Side-chain chemistry in a minibinder designed against CheW

A binder must displace water from its target, covering nonpolar surface closely while finding new partners for the polar groups it buries. The difficulty is to do both on an irregular surface of loops, strands and helices. Here the target is the chemotaxis protein CheW, and the binder has 63 residues. All structures are modelled, and every effect on binding is a computed judgment of the interface, not a measurement.

Target sequence: MSAATAENTTARQALEGNTHVPTERFLTFTSDGLSIGVSTNYVIEIITDHSITILPQVPDYVKGVINLRGQIIPIIDIRLRMGKPSIEYTETTCIIVLNINSTQIGIIVDAVQQVMDINKRQIAPVPVENQQELINGMISSGDRSVILFLDCEQLLQTY

Starting binder: ESREERLRREYSEAIQKAVDNGEDVSFDPEDEDTKEIFRLLREEGIKSFLQVIIEANRRRRNQ

Predicted complex (target, then binder):
């Protein structure tokens, strides 16, 4: 009786012993019906009403710049940057201002959703057939919802 | 200063001026330097544009 009890306890502890990875806080937003997360470590602020200074003959995903407290912040449309069609902006449209390696950039998103803690061990690679620009991971929940994760470093790269 | 460096600097200065004045930036589409900087921005994408903005912010702080 006692030997079987000790053996069961040991097996259970071995199965449970590898969940030490701390969570990280993410801001989720929507773009083209997708939920996308970005670490709050990159997020400076969220702007809902700002006048964008238009620049001529820039790539279509570059919507222009804003002046945010004396800083010129480039603004990109995340849909267009990911190769998706643009939409007419609405009252839920936001600009998320990010700081990536001391570079500030604003991204236009369809809506901001929430802040949540993510266990980074649950972030899996995107399957090859579903790979998307600017996405470096995903979480699939049991109810078929998916959260994709923004690759902030790629956001600064050419192309 | 190379041609590319000059073109990036001039574009950065134009952006700074437009932001300060609340105006859109205007370029002559027939100008060869204008064609060249836009070709560079298109080929290099967001990275080239970001370098222009970084330089504009640096110059603004240093004045």
């Amino acid at each position: 009786m006692s030997a079987a009890t000790a053996e069961n306890t040991t097996a259970r502890q071995a199965l449970e012993g590898n969940t030490h990875v701390p969570t990280e806080r993410f801001l989720t937003f929507t773009s083209d019906g997708l939920s996308i997360g970005v670490s709050t470590n990159y997020v400076i602020e969220i702007i809902t009403d700002h006048s964008i200074t238009i620049l001529p003959q820039v790539p279509d995903y570059v919507k222009g710049v804003i002046n945010l407290r004396g800083q010129i912040i480039p603004i990109i449309d995340i849909r267009l940057r990911m190769g998706k069609p643009s939409i007419e902006y609405t009252e839920t449209t936001c600009i998320i201002v990010l700081n990536i390696n001391s570079t500030q950039i604003g991204i236009i998103v369809d809506a901001v959703q929430q802040v949540m803690d993510i266990n980074k061990r649950q972030i899996a690679p995107v399957p090859v057939e579903n790979q998307q620009e600017l996405i470096n991971g995903m979480i699939s929940s049991g109810d078929r919802s998916v959260i994709l994760f923004l690759d902030c470093e790629q956001l600064l790269q050419t192309y | 200063e190379s041609r590319e460096e000059r073109l990036r600097r001039e574009y950065s200065e134009a952006i700074q001026k437009a932001v300060d004045n609340g105006e859109d930036v205007s370029f002559d589409p027939e100008d060869e330097d204008t064609k060249e900087i836009f070709r560079l921005l298109r080929e290099e994408g967001i990275k080239s544009f970001l370098q222009v903005i970084i330089e504009a912010n640096r110059r603004r702080r240093n004045q």

Each variant is compared with the parent sequence, the best design up to that point. Mutations are always in the binder, and CheW residues are identified as the target's.

(1) Glu23Leu + Leu50Tyr + Asn57His alters a loop and two sites in helix 3. The starting binder has no reliable placement on CheW, so the original residues have no assignable contacts. If these mutations go ahead, the parent sequence is predicted to remain the better binder. The variant is also unplaced, leaving no contacts to explain the decline.

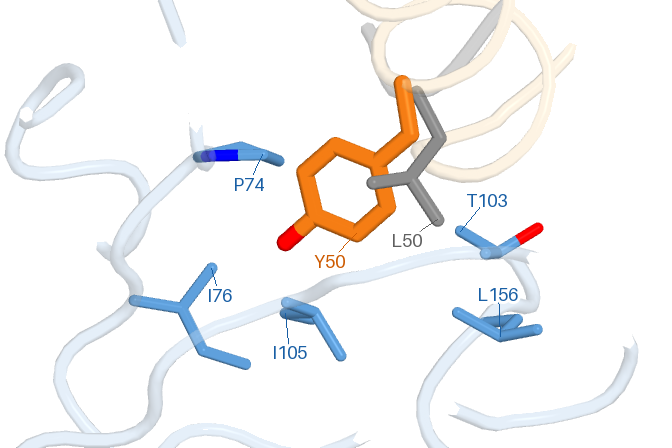
Leu50Tyr near target Pro74, Thr103, Ile105 and Leu156, with the old side chain gray, the new one orange and target residues blue. Here and below, any dashes link polar atoms that lie close in one sampled model; only those that persist from model to model count as bonds in the text.

(2) Phe38Ile + Glu43Gln replaces an aromatic ring and a negative charge in helix 2, neither with a known partner. With these mutations, the predicted hold on the target is essentially unchanged. The binding mode stays unresolved, and the parent sequence is kept.

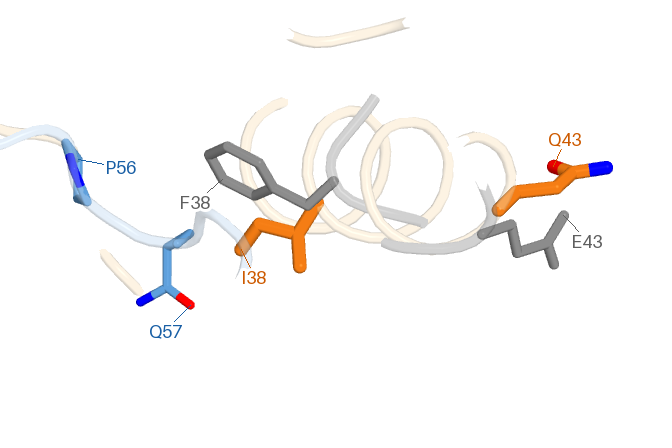
Phe38Ile + Glu43Gln, with target Pro56 and Gln57.

(3) Asn57Ser shortens a polar side chain in helix 3, again without defined contacts. The computed call on binding is neutral, and the mutation is not adopted. Since neither design docks convincingly, this says little about the position's role in a formed interface.

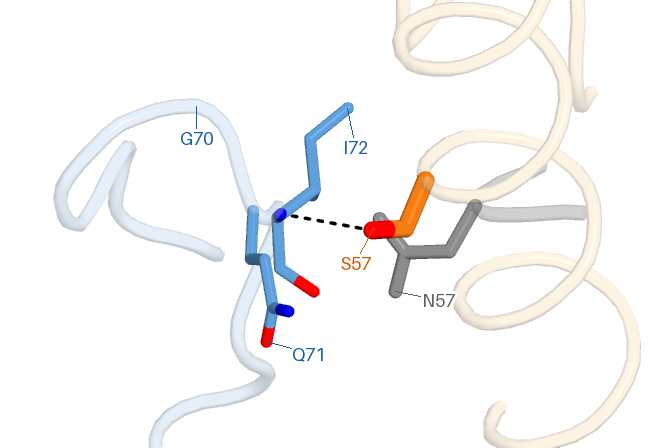
Asn57Ser, with target Gly70, Gln71 and Ile72.

(4) Val25Ile + Leu41Asn + Leu50Asn + Arg61Lys changes a loop residue and helices 2 and 3 of the still unplaced binder. The parent sequence is expected to bind better than this variant, which also finds no dependable orientation. Replacing two leucines with amides may remove useful nonpolar surface, but no contacts support that inference.

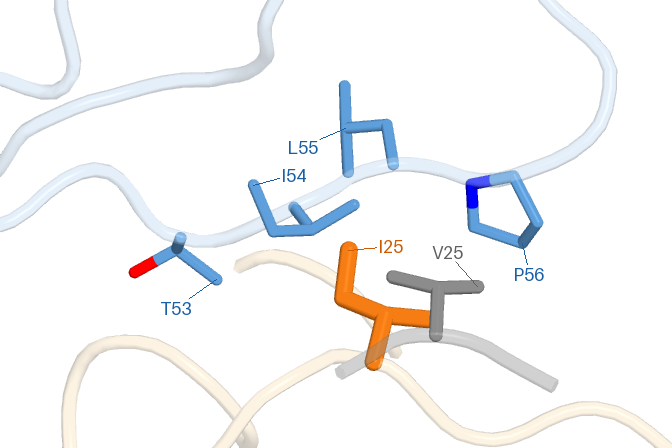
Val25Ile, with target Thr53, Ile54, Leu55 and Pro56.

(5) Ile46Tyr + Phe49Leu + Asn57His + Arg60His alters four helix 3 residues whose partners are undetermined. With this set, the modelled hold loosens. The placement remains uncertain, so the cause cannot be located.

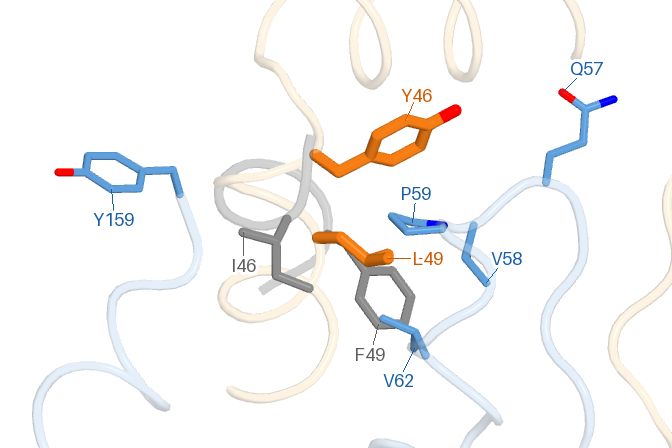
Ile46Tyr + Phe49Leu, with the old binder laid onto the new pose, near target Gln57, Val58, Pro59, Val62 and Tyr159.

(6) Phe38Tyr + Lys47Ala adds a hydroxyl in helix 2 and removes a long cationic chain from helix 3, both at sites without assigned contacts. The computed call is favorable, and this variant becomes the parent sequence. A defined complex now appears, in which Tyr38 lies against target Pro56 and Gln57, while Ala47 grazes target Leu156 and Thr158. Rings stack well on proline, and alanine may let helix 3 approach more closely, but the two effects cannot be separated.

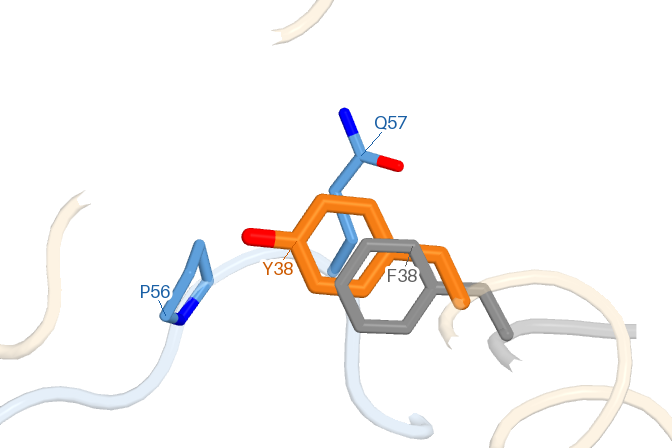
Phe38Tyr, with target Pro56 and Gln57.

(7) Val25Thr concerns a loop residue that hydrogen-bonds, backbone to backbone, with target Ile54 and rests on target Leu55 and Pro56. If it goes ahead, the parent sequence is predicted to be the better binder. The complex loses its definition. Threonine has nearly the shape of valine, so the likely cost is burying a hydroxyl against nonpolar side chains.

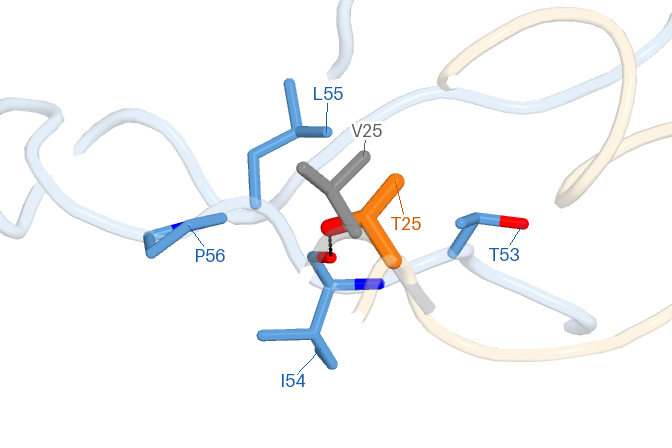
Val25Thr, with target Thr53, Ile54, Leu55 and Pro56.

(8) Gln16Asn + Ile53Gln changes a helix 1 residue that brushes target Ile72 and a helix 3 residue that covers target Ile72 and Pro74. With the pair, the predicted hold loosens, and the binder can no longer be placed reliably. An amide on that hydrophobic patch is the more plausible cause, although it is not tested alone.

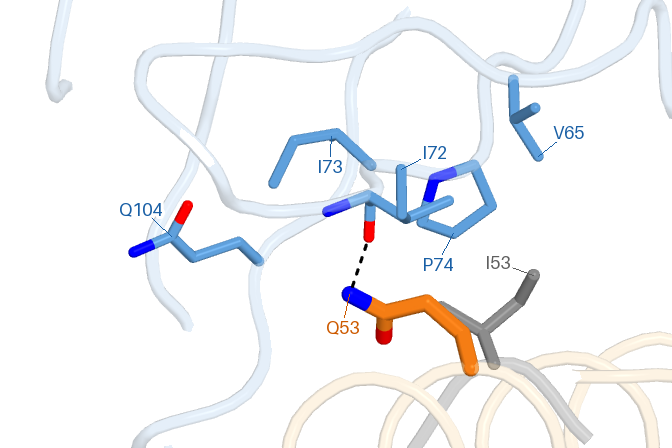
Ile53Gln, with target Val65, Ile72, Ile73, Pro74 and Gln104.

(9) Phe49Val shrinks a helix 3 side chain that meets target Leu55, Val62 and Pro74. The computed effect on binding is favorable, and the mutation is carried forward. Val49 contacts target Val58 and Val62; elsewhere, binder Arg42 gains a hydrogen bond to target Gln57, and binder Ile53 reaches target Val65. The ring probably held the surfaces apart, so that removing it lets neighboring residues settle.

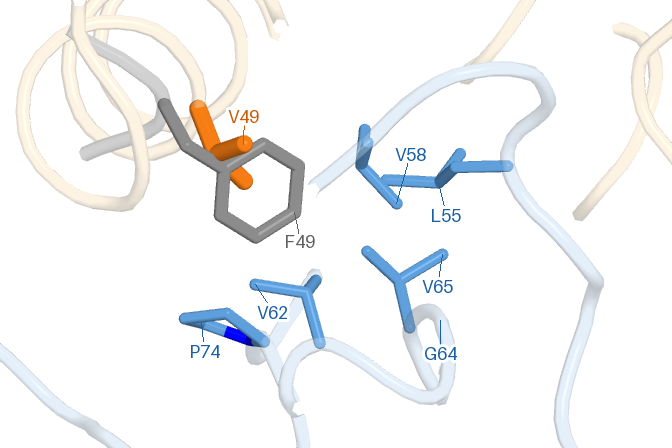
Phe49Val, with target Leu55, Val58, Val62, Val65 and Pro74.

(10) Tyr11Phe + Gly45Trp + Asn57Met + Arg60Asn affects three residues that hydrogen-bond to the target backbone: Tyr11 at Pro56, Asn57 at Ile72 and Arg60 at Gly70. The latter two also lean on target Ile72, while the loop residue Gly45 skims target Pro59 and Tyr61. The parent sequence is predicted to bind far better than this variant, which has no settled position. Lost polar anchors and crowding by tryptophan are both possible causes.

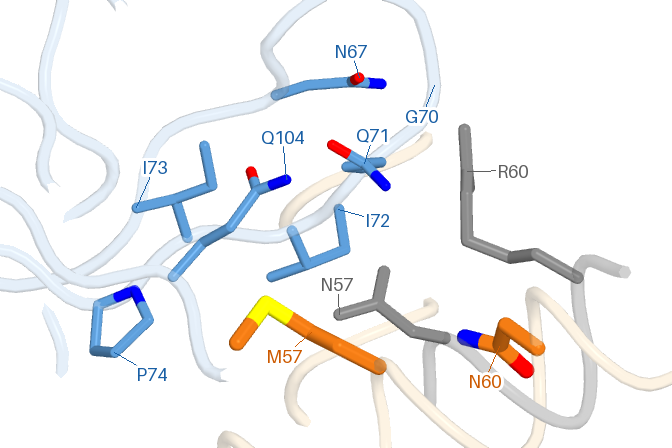
Asn57Met + Arg60Asn, with target Asn67, Gly70, Gln71, Ile72 and Pro74.

(11) In Val19Gly + Leu41Gln + Gly45Leu + Leu50Val, the original Val19 of helix 1 sits against target Thr53, Asn67 and Ile72, and Leu50 against target Leu156. Leu41 and Gly45 make only glancing contacts around target Pro59. With these mutations, the modelled hold loosens greatly, and no reliable complex forms. Nonpolar surface is stripped from three sites while bulk is added at a glycine, and any of these changes could contribute.

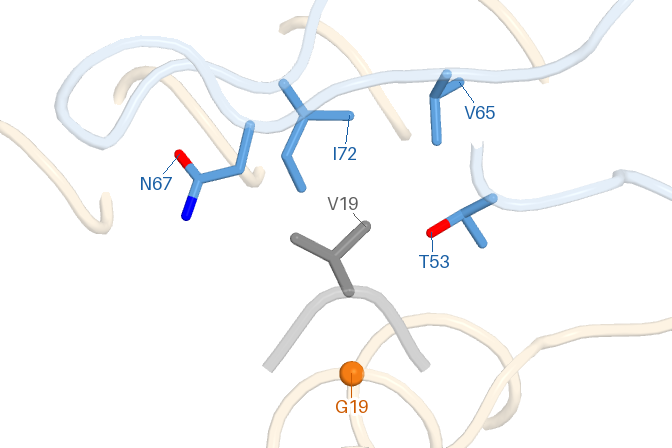
Val19Gly, with the variant laid onto the earlier design's pose, near target Thr53, Val65, Asn67 and Ile72.

(12) Phe27Leu + Ser48Ala + Ile53Val changes two residues with no persistent target contact and trims Ile53, which touches target Val65, Ile72 and Pro74. The computed call is strongly favorable, and all three enter the parent sequence. Val53 retains target Ile72 and Pro74, binder Val49 shifts from target Val58 to Leu55, and binder Glu23 gains a backbone hydrogen bond with target Thr53. Binder Tyr11 loses its bond to target Pro56. A smaller side chain may seat helix 3 better and alanine may stabilize it, but no single mutation can be credited.

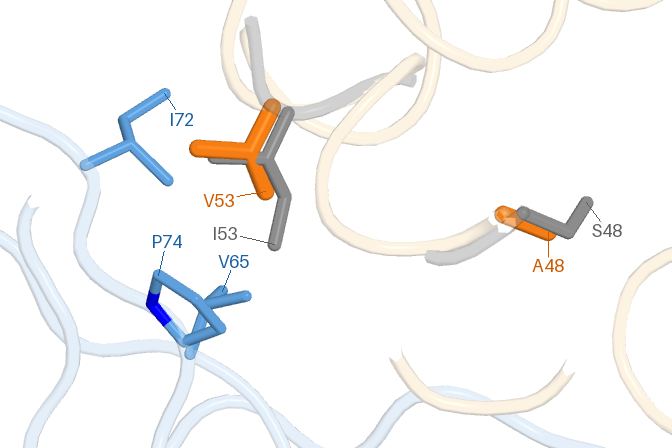
Ile53Val + Ser48Ala, with target Val65, Ile72 and Pro74.

(13) Glu23Ala + Tyr38Phe + Leu50His alters residues that meet target Thr53, target Pro56 and Gln57, and target Thr103 and Leu156, respectively. If these go ahead, the parent sequence is expected to be much the better binder. Phe38 keeps the tyrosine's contacts and His50 adds target Ile105, but Ala23 loses the hydrogen bond and binder Val49 leaves target Leu55. Binder Tyr11 regains its bond, evidently without compensating. A polar ring may suit the nonpolar surroundings of position 50 poorly.

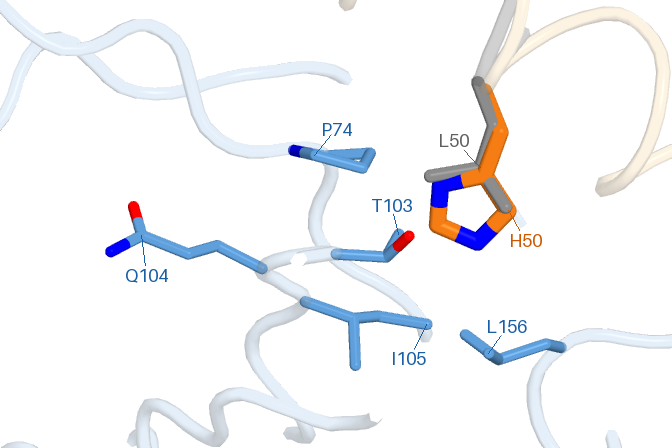
Leu50His, with target Pro74, Thr103, Ile105 and Leu156.

(14) Leu50Ile + Val52Ile + Glu55Leu + Arg60Ile lies wholly in helix 3. Leu50 contacts target Thr103 and Leu156, Arg60 bonds to the backbone of target Gly70 and lies along target Ile72, and the other two have no lasting partners. With this set, the predicted hold tightens, and the variant becomes the parent sequence. Ile50 keeps the same neighbors and Ile60 still covers target Ile72, although the Gly70 bond disappears and binder Val49 leaves target Val62. The contacts do not explain the gain, but they suggest that the arginine's bond is dispensable.

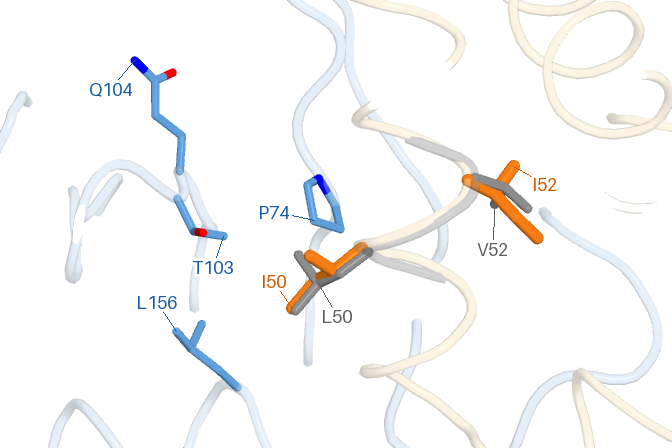
Leu50Ile + Val52Ile, with target Pro74, Thr103, Gln104 and Leu156.

(15) Ile50Asn + Val53Met replaces the residues covering target Thr103 and Leu156 and target Ile72 and Pro74, respectively. The computed call is strongly unfavorable. Asn50 makes only faint contact, while Met53 extends to target Val65. Binder Ile46, Val49 and Asn57 pick up new neighbors, but Val49 loses target Leu55. The helix probably shifts to accommodate methionine while the amide leaves target Leu156 poorly covered.

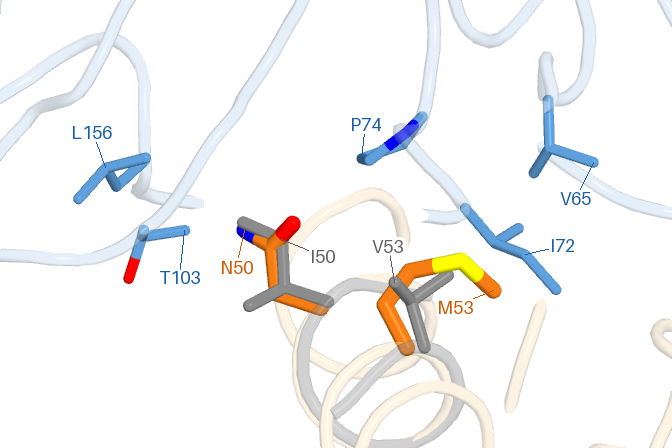
Val53Met + Ile50Asn, with target Val65, Ile72, Pro74, Thr103 and Leu156.

(16) In Ile15Val + Tyr38Arg + Glu44Leu + Gly45Lys, the original Ile15 touches target Leu55 and Ile72, and Tyr38 target Pro56 and Gln57. Glu44 has a backbone hydrogen bond with target Thr158, and Gly45 lies lightly against target Pro59, Tyr61 and Val62. The parent sequence is predicted to outperform this variant by a wide margin. Val15 keeps its partners, Arg38 bonds to target Gln57 but abandons Pro56, and Leu44 loses the bond. Lys45 presses on target Pro59, perhaps displacing the adjacent Ile46, which loses its packing with target Tyr61 and Pro74. Binder Arg42 also loses its bond, and gains at binder Tyr11 and Val19 appear insufficient.

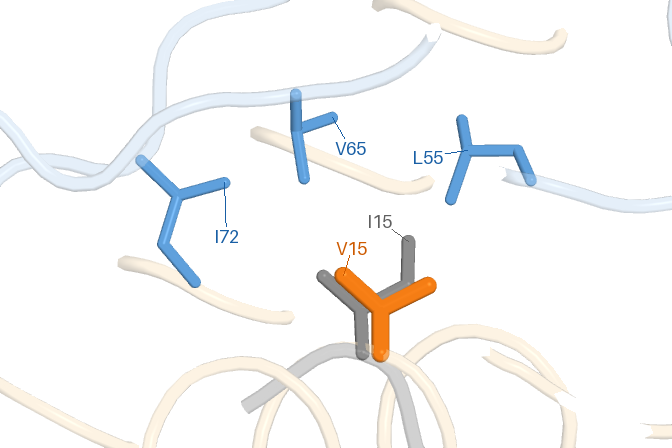
Ile15Val, with target Leu55, Val65 and Ile72.

(17) Arg42Leu + Ile50Trp + Asn57Ser changes the hydrogen-bond partners of target Gln57 and the target Ile72 backbone, along with the residue covering target Thr103 and Leu156. With these mutations, the modelled hold loosens sharply, and the binder's orientation becomes uncertain. Leucine cannot replace the arginine's bond, serine may be too short, and tryptophan may be too large.

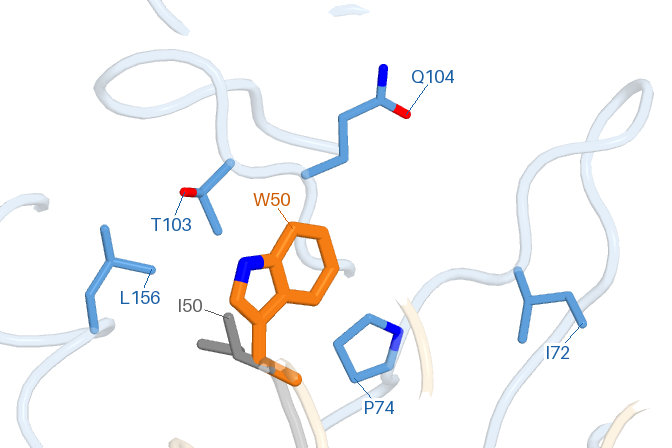
Ile50Trp, with target Ile72, Pro74, Thr103 and Leu156.

(18) Gln16Glu introduces a charge at a helix 1 position that only brushes target Ile72. The computed call is neutral, and the parent sequence is kept. Glu16 makes the same marginal contact, presumably remaining exposed enough for water to solvate its charge.

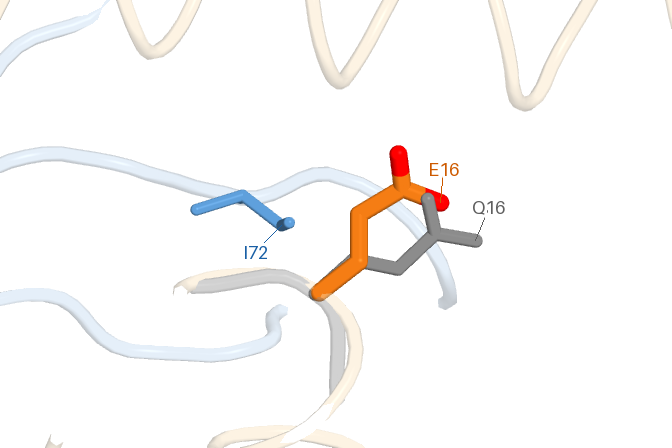
Gln16Glu, with target Ile72.

(19) In Tyr11Ile + Val19Thr + Asn57Asp, the original Tyr11 grazes target Leu55 and Pro56, Val19 rests on target Thr53 and Asn67, and Asn57 bonds to the backbone of target Ile72. If these go ahead, the parent sequence is predicted to be far the better binder. The variant lacks a credible docking position. Aspartate cannot donate a hydrogen bond as asparagine does, and threonine adds polarity at a packed site, though neither effect is isolated.

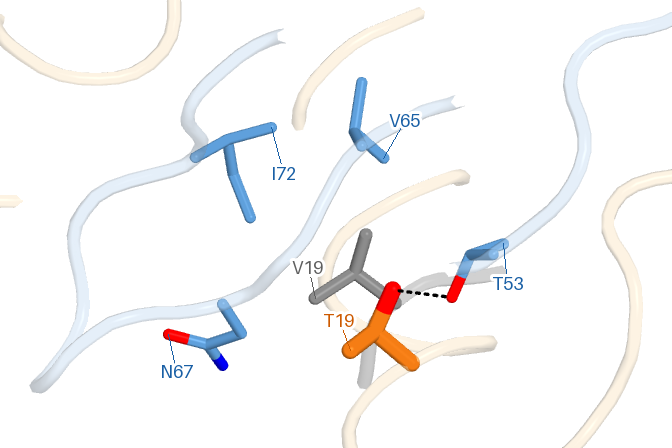
Val19Thr, with target Thr53, Val65, Asn67 and Ile72.

The best design overall is variant 14, which accumulates the mutations of variants 6, 9, 12 and 14. It is predicted to bind far better than the starting sequence, through a confidently modelled interface.

Final binder: ESREERLRREYSEAIQKAVDNGEDVSLDPEDEDTKEIYRLLREEGIAAVIQIVILANRRIRNQ

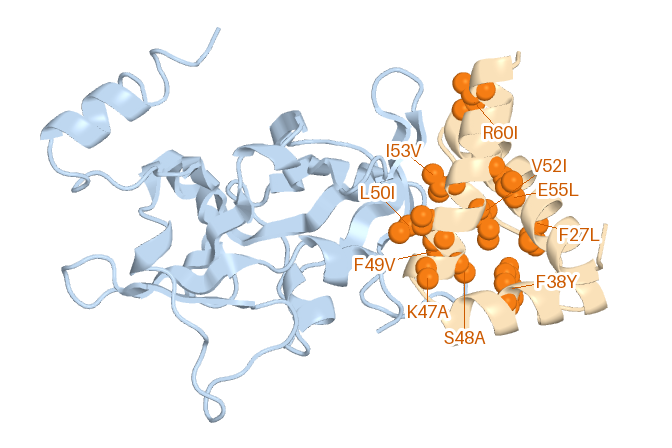
The final complex, with the target pale blue, the binder pale orange and side chains that differ from the start as orange spheres.

Against this site, the predictions favor a compact aliphatic face on binder helix 3. Ile46 meets target Tyr61, Pro74, Ile76 and Ile105; Val49 meets target Leu55; Ile50 meets target Thr103 and Leu156; and Val53 and Ile60 cover target Ile72, with Val53 also reaching Pro74. Binder Ile15, Val19, Val25 and Leu41 extend the nonpolar surface, and a ring at position 38 covers target Pro56. Hydrogen bonds appear to fix the alignment: binder residues 23 to 25 pair with target Thr53 and Ile54, Arg42 with target Gln57, Glu44 with target Thr158, Ile46 with target Tyr61, and Asn57 with the target Ile72 backbone.

The clearest preferences, each from a single mutation, are for valine over phenylalanine at binder position 49 and for valine over threonine at 25. Combined mutations suggest, less firmly, keeping Gly45 and the donors at 42 and 57, and avoiding polar or bulky residues at 50 and 53. Throughout, the predictions favor a close fit of modest side chains over added bulk or extra contacts alone.